Substitutions in a nanobody designed against a bacterial phosphonate metabolism protein

The target is a bacterial phosphonate metabolism protein, or one domain of it: MRLALYAAPPADHPLAEKTALWLSNPPPLAGFSAETLHALTADPRHYGFHATLKAPFALAAGATPDLVIDAARRFALHRAAPPPLTLTVRALGPFLALVPPAPVPAIDALAAGCLRSFEPFRAPSDPADLARRRAAGLTPSQDAHLARWGYPYVLGDYRFHMTLSGPLIDADRREALSRALAEWLAPALAIPVSFRDLCVFGQDDRATPFSLVARLPFGG

The starting binder is a nanobody, numbered sequentially along its chain: EVQLVESGGGVVQPGGSLRLSCAASGFTFSEEVMYWYRQAAGIERELIARINPGGITNYVDSVKGRFTISRDNSENTMYLQMNSLRAEDTGLYYCAKLKDPDGTTPGLIWGQGTLVTVSS

The predicted pose of the binder on its target:
């Protein structure tokens, strides 16, 4: 069992419906067939459409999902929702994602709060996982974060994003898809997204998708 | 250290079959999504097939129905069965995995590649 703390669009925001369609039954775009795009979206479909606040973690001894949900409810109650975000389609290396056009300090602070407040629920990292993540080539800052928090891309190394695709290596095809996807999403992206809830997602084992366990409204 | 080692490439006639293998070490193979990519001369590597830890598969249109990806988690090995091979299937075939399986940081880890040549 693993849990994660995510942000997700409200069900009534048009982005929720459009991205669900994109991940489950994408139309052909930019010279890609619908079948090829379905293959390219398999990874973000597995996690569900989301932005990570605290990356997936195994539960420490004595921790339970109910205890995490109770803590998440209290955490959210005492915090204001971040301001509505404008999102754009961008490439993050070989991946396409929705990102804000500039850093959003309120979101960075929220992610940092999730990291710190939920550390007691995280099981210690096993040596194989640490070695695997180090093999990816970490900066000194990312290596220190991995040792302290069990995940390297936190705090100053955190980047808010909502993944739209798996890896697409050809830069020209990725650029063409990025433009076509931005156009297709444009009506939904014109409306800023209010991330009104802290979302707890859970996975029974690594073979199963993550699914929503609880939405906990922010107090502001 | 993460290692991905492909094997099974070779020369085959159109309509023929090959089975590729990817031996994996240095990570918990049974917990990760694995990929096959190919690279034809003069173009970039392209995804052809994907398999998740539970054995759920995805294929791009050009190989669907002809190629089968599979995995043996007890042997830390992924396979690609390639049937009805065509000249356009000629290229280097790579196994790959995500650097960050939770998707926060972009990047892939690659094997060395194995060459498949489809010619008469």
């Amino acid at each position: 069992m693993r849990l994660a703390l995510y942000a997700a669009p409200p069900a009534d925001h048009p982005l929720a419906e459009k991205t669900a369609l994109w991940l489950s039954n994408p139309p052909p775009l930019a010279g890609f067939s619908a079948e090829t795009l379905h293959a390219l979206t398999a990874d973000p479909r597995h996690y569900g459409f989301h932005a990570t606040l605290k990356a997936p973690f195994a539960l420490a001894a004595g921790a339970t999902p109910d205890l995490v949900i109770d803590a998440a409810r209290r955490f959210a109650l005492h915090r204001a929702a971040p301001p509505p975000l404008t999102l754009t389609v961008r490439a993050l290396g070989p991946f396409l994602a929705l990102v804000p056009p500039a850093p959003v300090p309120a979101i960075d602070a929220l992610a940092a709060g999730c990291l710190r407040s939920f550390e007691p629920f995280r099981a210690p990292s096993d040596p194989a996982d640490l070695a695997r993540r180090r093999a990816a080539g970490l900066t000194p800052s990312q290596d220190a974060h991995l040792a302290r928090w069990g995940y390297p891309y936190v705090l100053g190394d955190y980047r808010f994003h909502m993944t739209l695709s798996g890896p697409l290596i050809d830069a020209d095809r990725r650029e063409a898809l990025s433009r076509a996807l931005a156009e297709w999403l444009a009506p939904a992206l014109a409306i800023p997204v209010s991330f009104r809830d802290l979302c707890v997602f859970g996975q029974d084992d690594r073979a199963t998708p993550f699914s929503l366990v609880a939405r906990l409204p922010f107090g502001g | 250290e993460v290692q991905l080692v492909e094997s099974g490439g070779g020369v085959v006639q159109p309509g023929g079959s090959l089975r590729l293998s990817c031996a994996a070490s240095g990570f918990t193979f049974s917990e990760e999504v694995m990929y096959w990519y190919r690279q034809a001369a003069g173009i970039e590597r392209e995804l052809i097939a994907r398999i998740n830890p539970g054995g759920i598969t995805n294929y791009v249109d050009s190989v669907k129905g002809r190629f089968t990806i599979s995995r043996d988690n007890s042997e830390n090995t992924m396979y690609l069965q390639m049937n009805s091979l065509r000249a356009e299937d000629t290229g280097l075939y790579y196994c790959a995995k995500l650097k960050d399986p939770d998707g926060t940081t972009p990047g892939l880890i690659w094997g060395q590649g194995t060459l498949v040549t489809v010619s008469s």

The binder's framework and CDR2 meet a target helix around T36, A39 and D43, and the framework also covers target P167 and I169. CDR1 faces target R132 and R206, while CDR3 lies among target R2, F95, R133, Y151, Y153 and H161. All structures and binding effects here come from computation, not experiment. Each round is compared with the baseline, the best design so far, and its substitutions are carried forward only if it becomes the new baseline.

What does F27Q/E32W do? In CDR1, F27 rests against target R132 and E32 forms a salt bridge with it. The pair is predicted to impair binding. The variant cannot be placed reliably on the target, so its contacts are unknown, though losing both a ring and an opposite charge beside the arginine may be costly.

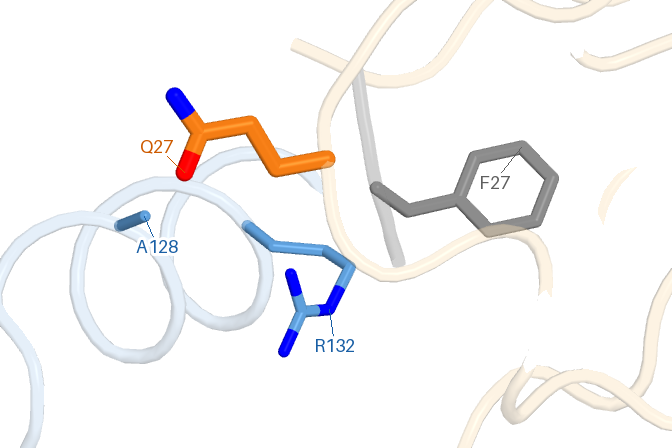
F27Q is shown near target A128 and R132, with the old side chain gray, the new one orange and target residues blue. Only one of the repeated predictions is pictured each time, with dashes for its possible hydrogen bonds; the text counts only contacts that most of the models share.

What follows from T105P in CDR3, where the threonine lies against target Y153? The modelled interface improves greatly, and this becomes the baseline. The proline only grazes target F95 and Y153, and binder D100 and T104 lose their hydrogen bonds to target Y151. The contacts do not explain the gain; proline may restrict the loop to a shape that suits the site.

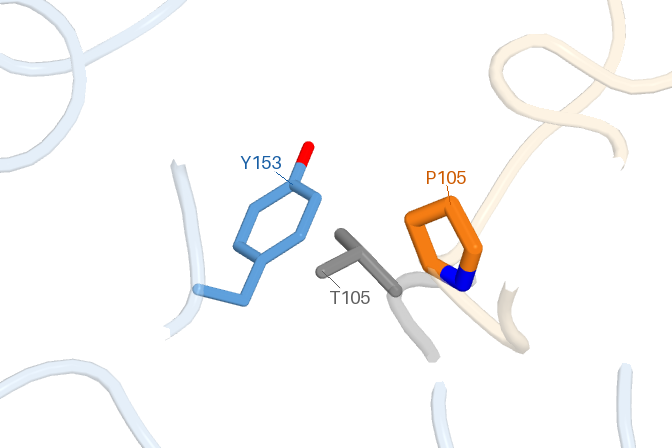
T105P is shown beside target Y153.

How does P53V/T104R fare? P53 in CDR2 touches target A207, and T104 in CDR3 hydrogen-bonds to target H161. Predicted binding is reduced. The valine just brushes target R206, while the arginine hydrogen-bonds to target Y153, H161 and the backbone of R159. Those bonds may not repay the cost of confining a long, charged side chain, but either substitution could be responsible.

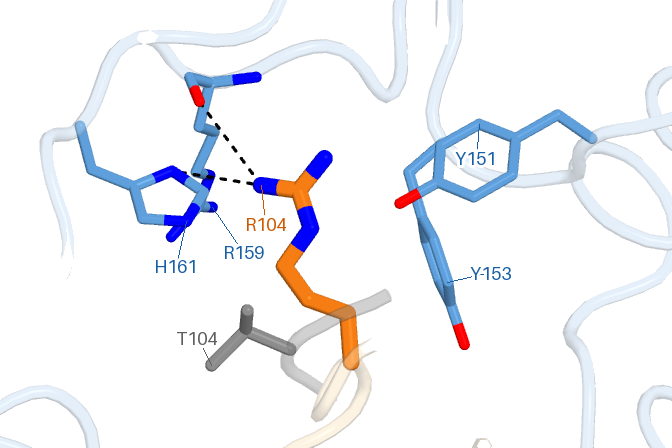
T104R is shown with target Y151, Y153, R159 and H161, the old binder laid onto the new pose.

What happens with Y59I/G103T? Y59 in CDR2 lightly touches target E35 and A39, as G103 in CDR3 does target Y151. The modelled interface deteriorates. The isoleucine skims target E35 and the threonine settles against target Y151 and Y153, but binder V60 and D61 lose contact with target T36. The binder may shift, trading framework contact for loop contact.

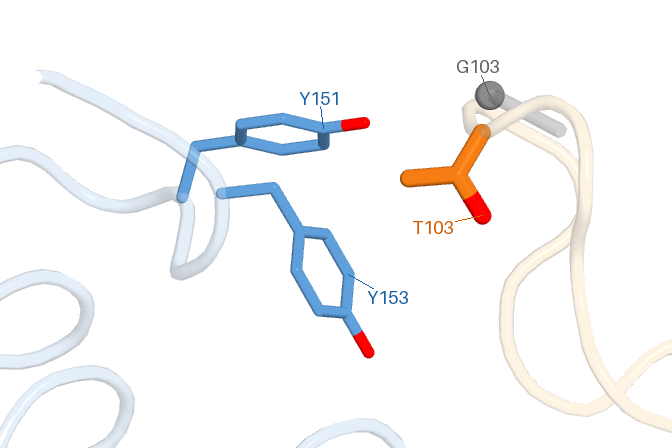
G103T is shown with target Y151 and Y153.

What is the effect of D102K/P105A in CDR3? D102 forms salt bridges with target R2 and R133 and touches target P56, while P105 grazes target F95 and Y153. The pair is predicted to be severely damaging, and no reliable bound arrangement emerges. Lysine probably repels the arginines and alanine may loosen the loop, but this round cannot separate the two.

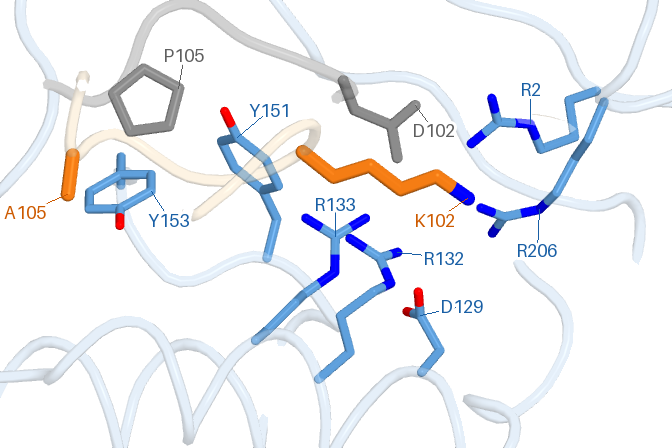
D102K/P105A is laid onto the earlier design's pose, near target residues including R2, R133 and Y153.

What about P106E, at a CDR3 proline in faint contact with target P94 and F95? It is predicted to strengthen binding greatly and joins T105P in the baseline. The glutamate lies against target Y153, binder D100 regains its hydrogen bond to target Y151, and binder D61 meets target E35. The loop may seat better without this proline, and a negative charge may suit the arginine-rich surroundings, although the glutamate forms no salt bridge.

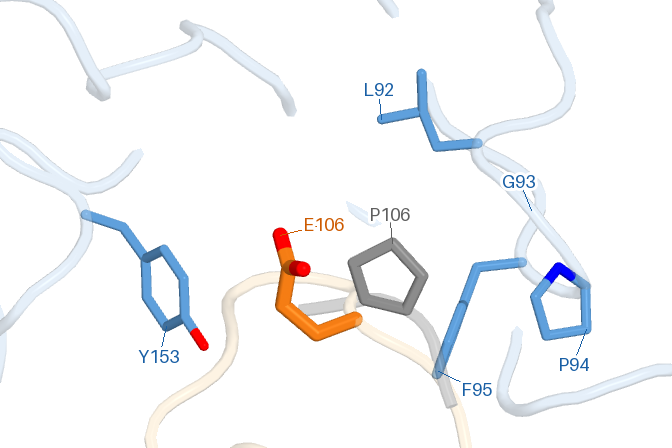
P106E is shown with target L92, G93, P94, F95 and Y153.

Does E31D matter? E31 in CDR1 rests on target R206 and forms a salt bridge with it. Predicted binding is essentially unchanged, and the baseline stays. Aspartate keeps both interactions, which suggests that the shorter acid can do the same job.

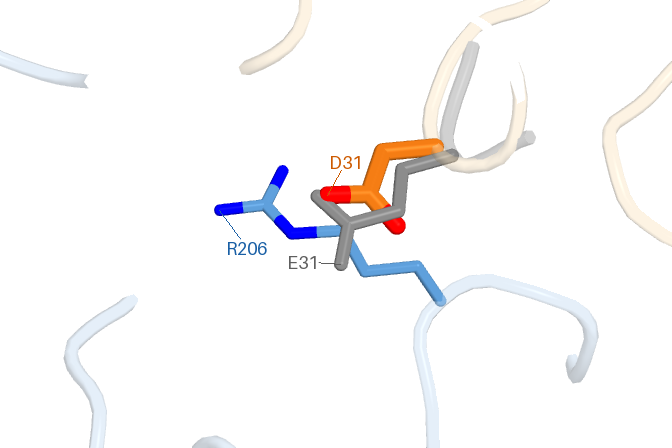
E31D is shown beside target R206.

How does the interface respond to D100G? This CDR3 aspartate forms a salt bridge with target R133, hydrogen-bonds to target Y151 and lies against both that ring and target Y153. The substitution is predicted to weaken binding. Glycine makes no lasting contact, binder D102 loses its own bridge to target R133, and binder P101 loses its backbone hydrogen bond to target Y47. Both neighbors find other contacts, but the aspartate seems to help hold their polar network together.

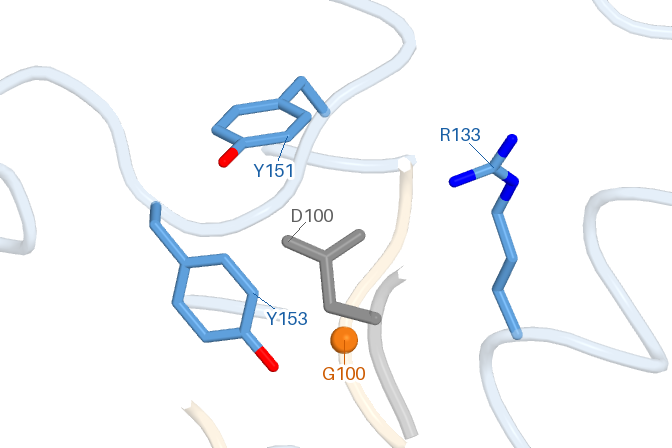
D100G is shown with target R133, Y151 and Y153.

What does L98N do in CDR3, where the leucine sits against target F95 and P167? Predicted binding is sharply reduced. Asparagine makes only glancing contact with target D43 and F95, and the binder loses backbone hydrogen bonds to target T36 and Y47. A small polar amide is probably a poor replacement for leucine on this hydrophobic patch.

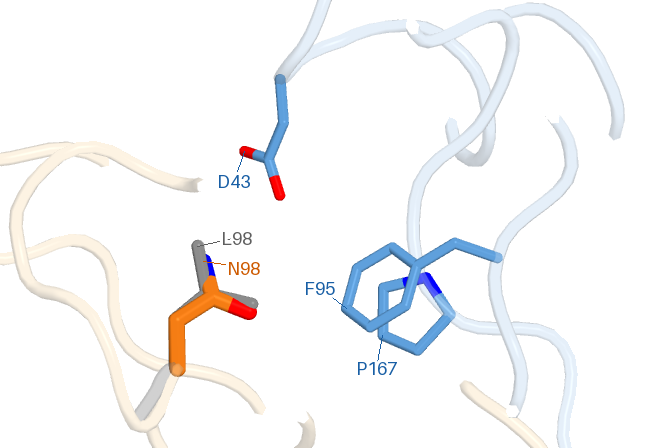
L98N is shown with target D43, F95 and P167.

What comes of Y59H/P101Y? Y59 brushes target E35 and A39, and the backbone of P101 in CDR3 hydrogen-bonds to target Y47. The modelled interface deteriorates markedly. Those contacts persist, and the new tyrosine even adds hydrogen bonds to target D129, R132 and R133, so the contacts leave the result unexplained. Losing proline's rigidity is one possibility, though the histidine may contribute.

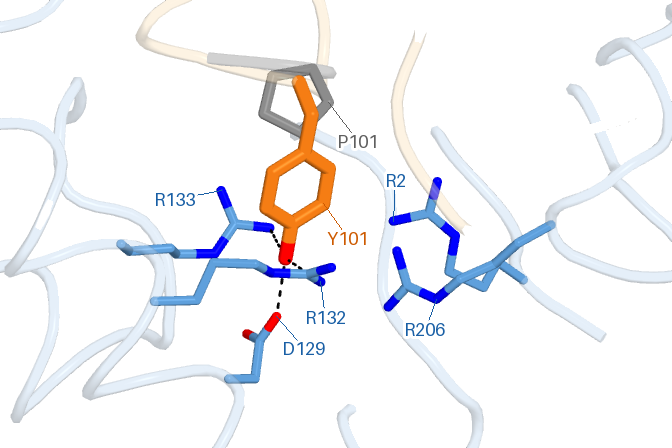
P101Y is shown with target R2, D129, R132, R133 and R206.

How is P53M received, where the CDR2 proline rests on target A207? It is predicted to be tolerated without clear gain, and is not kept. Methionine touches the same alanine, and binder P105 gains a backbone hydrogen bond to target R159. The longer side chain apparently finds little extra to hold.

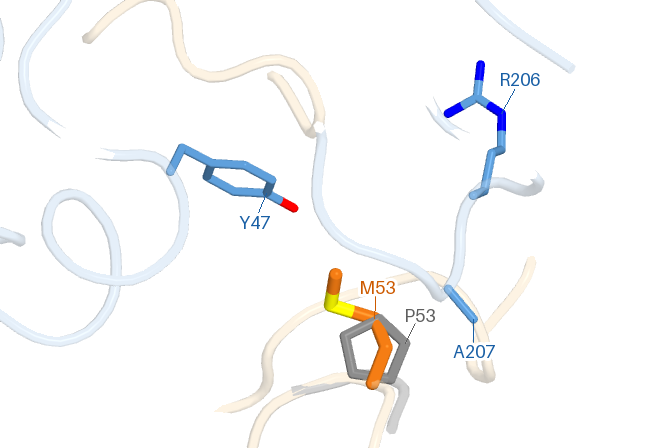
P53M is shown with target Y47, R206 and A207.

What happens with E31Q/P105F? E31 pairs with the charge of target R206, and in the current baseline P105 nestles against target L92, F95 and H161. The pair is predicted to impair binding severely. Glutamine trades the salt bridge for a hydrogen bond, phenylalanine only skims target L92 and F95, and binder L98 leaves target P167. The bulky ring may displace the loop, but the lost charge could also count.

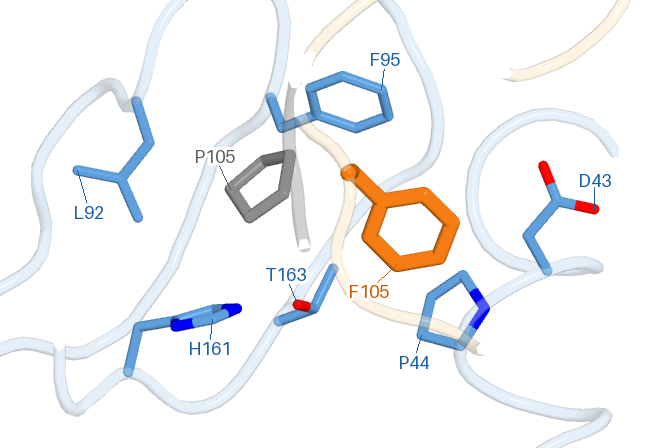
P105F is shown among target residues including L92, F95 and H161.

What is the effect of R50G/D100S? R50 in CDR2 touches target A42 and forms a salt bridge with target D43, while D100 engages target R133, Y151 and Y153. Predicted binding is greatly reduced, and the variant has no dependable position on the target. Removing charge pairs from separate parts of the site is a likely cause, though each substitution's share is unknown.

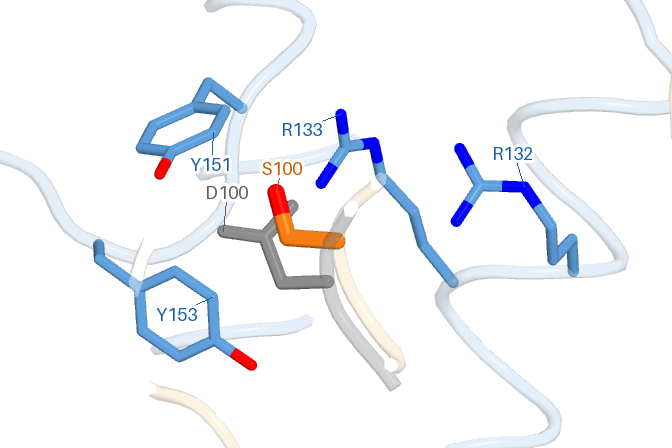
D100S is shown with target R132, R133, Y151 and Y153.

How does Y59K/L98Y compare? Y59 is in marginal contact with target E35 and A39, and L98 covers target F95 and P167. The combination is predicted to weaken binding. Lysine stays marginal, while the new tyrosine keeps leucine's partners and hydrogen-bonds to target D43. Further along CDR3, however, P101 loses its bond to target Y47, and D102 bonds there instead, leaving target P56 and Y151. The larger ring may push the loop out of position, although the lysine cannot be excluded.

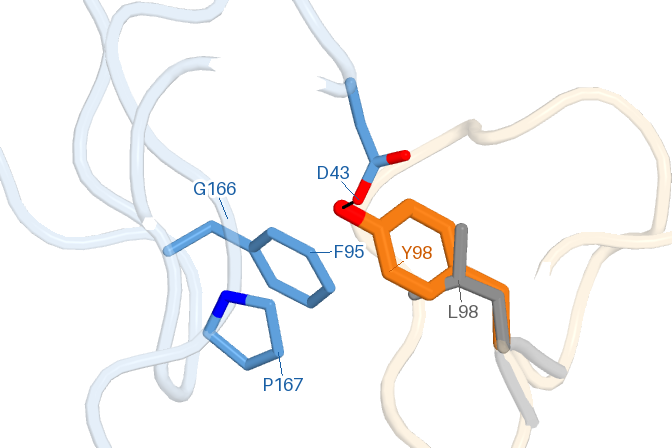
L98Y is shown with target D43, F95, G166 and P167.

What follows from G107D, at a CDR3 glycine that just reaches target P94 and F95? It is predicted to be highly damaging. Aspartate keeps only a faint touch on target P94, and binder D102 leaves target Y151, though hydrogen bonds appear elsewhere to target Y47 and A136. A charge may be unwelcome beside this nonpolar patch, or the loop may need backbone angles that favor glycine.

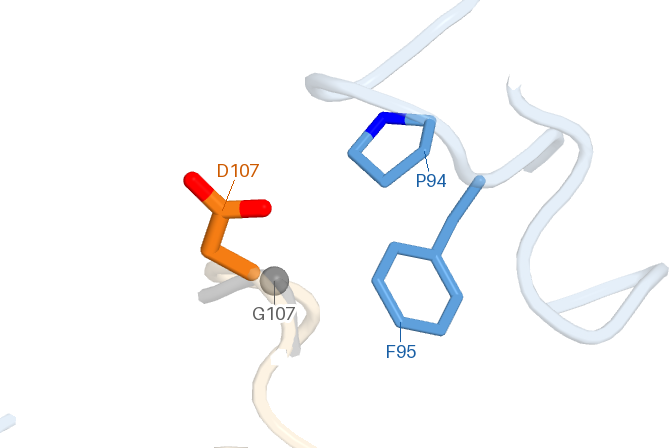
G107D is shown with target P94 and F95.

Does V33N make a difference? This CDR1 valine makes slight contact with target D43. Predicted binding is about the same, so the baseline keeps valine. Asparagine hydrogen-bonds to target D43, and binder Y35 settles against that residue too. The new bond may merely repay the cost of taking polar groups out of water.

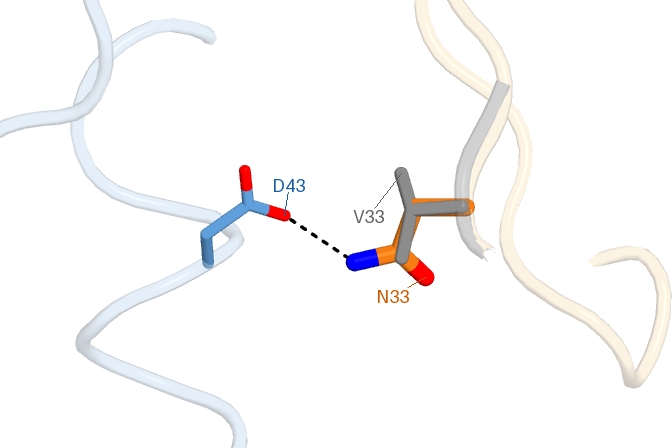
V33N is shown beside target D43.

What does E31D/T104N do? E31 has its salt bridge to target R206, and T104 now hydrogen-bonds to target Y151 and rests on target Y153. Predicted binding is improved, and the pair enters the baseline. Aspartate still touches target R206 without the bridge, asparagine touches target Y153 without the bond to Y151, and binder G103 loses a backbone bond to target H161. Since E31D alone makes little difference, the gain probably depends on T104N, alone or in combination, though the contacts offer no clear reason.

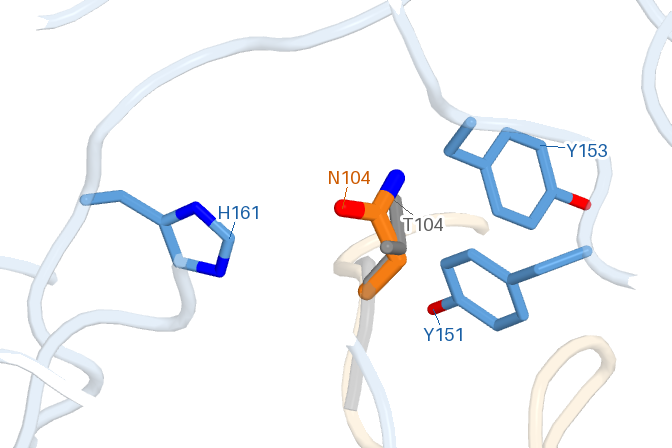
T104N is shown with target Y151, Y153 and H161.

The best design overall carries E31D/T104N/T105P/P106E, has a confidently modelled interface and is predicted to bind far better than the starting nanobody: EVQLVESGGGVVQPGGSLRLSCAASGFTFSDEVMYWYRQAAGIERELIARINPGGITNYVDSVKGRFTISRDNSENTMYLQMNSLRAEDTGLYYCAKLKDPDGNPEGLIWGQGTLVTVSS

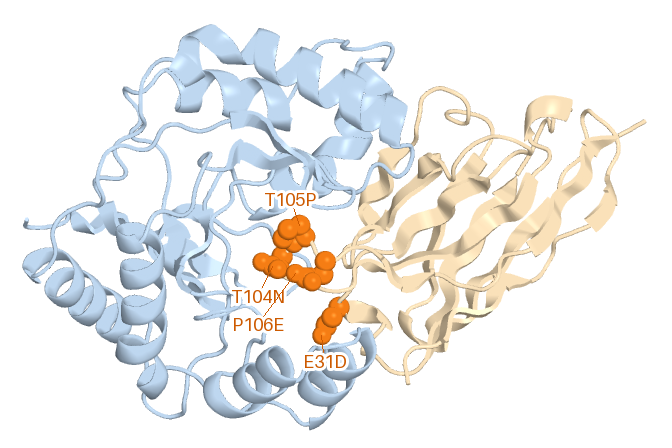
The final complex is shown with the target pale blue, the binder pale orange and side chains that differ from the start as orange spheres.

Against this target, the predictions favor a CDR3 that offers acids to arginines and a hydrophobic side chain to the nonpolar patch. Binder D100 and D102 pair with target R133, D102 also reaches target R2 and R206, and binder L98 covers target F95 and P167. The favored loop has asparagine at 104, proline at 105, glutamate at 106 and glycine at 107, which suggests that its shape matters alongside its contacts.

Binder F27 and E32 at target R132, binder R50 at target D43 and binder P101 at target Y47 also look worth keeping, though the evidence comes only from paired substitutions. Framework Y37, L47 and W110 supply further packing but are untested. Binder positions 31, 33 and 53 each accept an alternative with little predicted effect.

The predictions argue against removing the CDR3 acids, putting a small polar residue at binder position 98 or placing an acid at 107. They also give no reason to add bulk for the sake of hydrogen bonds: the variants with arginine at 104 or tyrosine at 98 or 101, each alongside another substitution, gain such bonds and are still predicted to bind less well.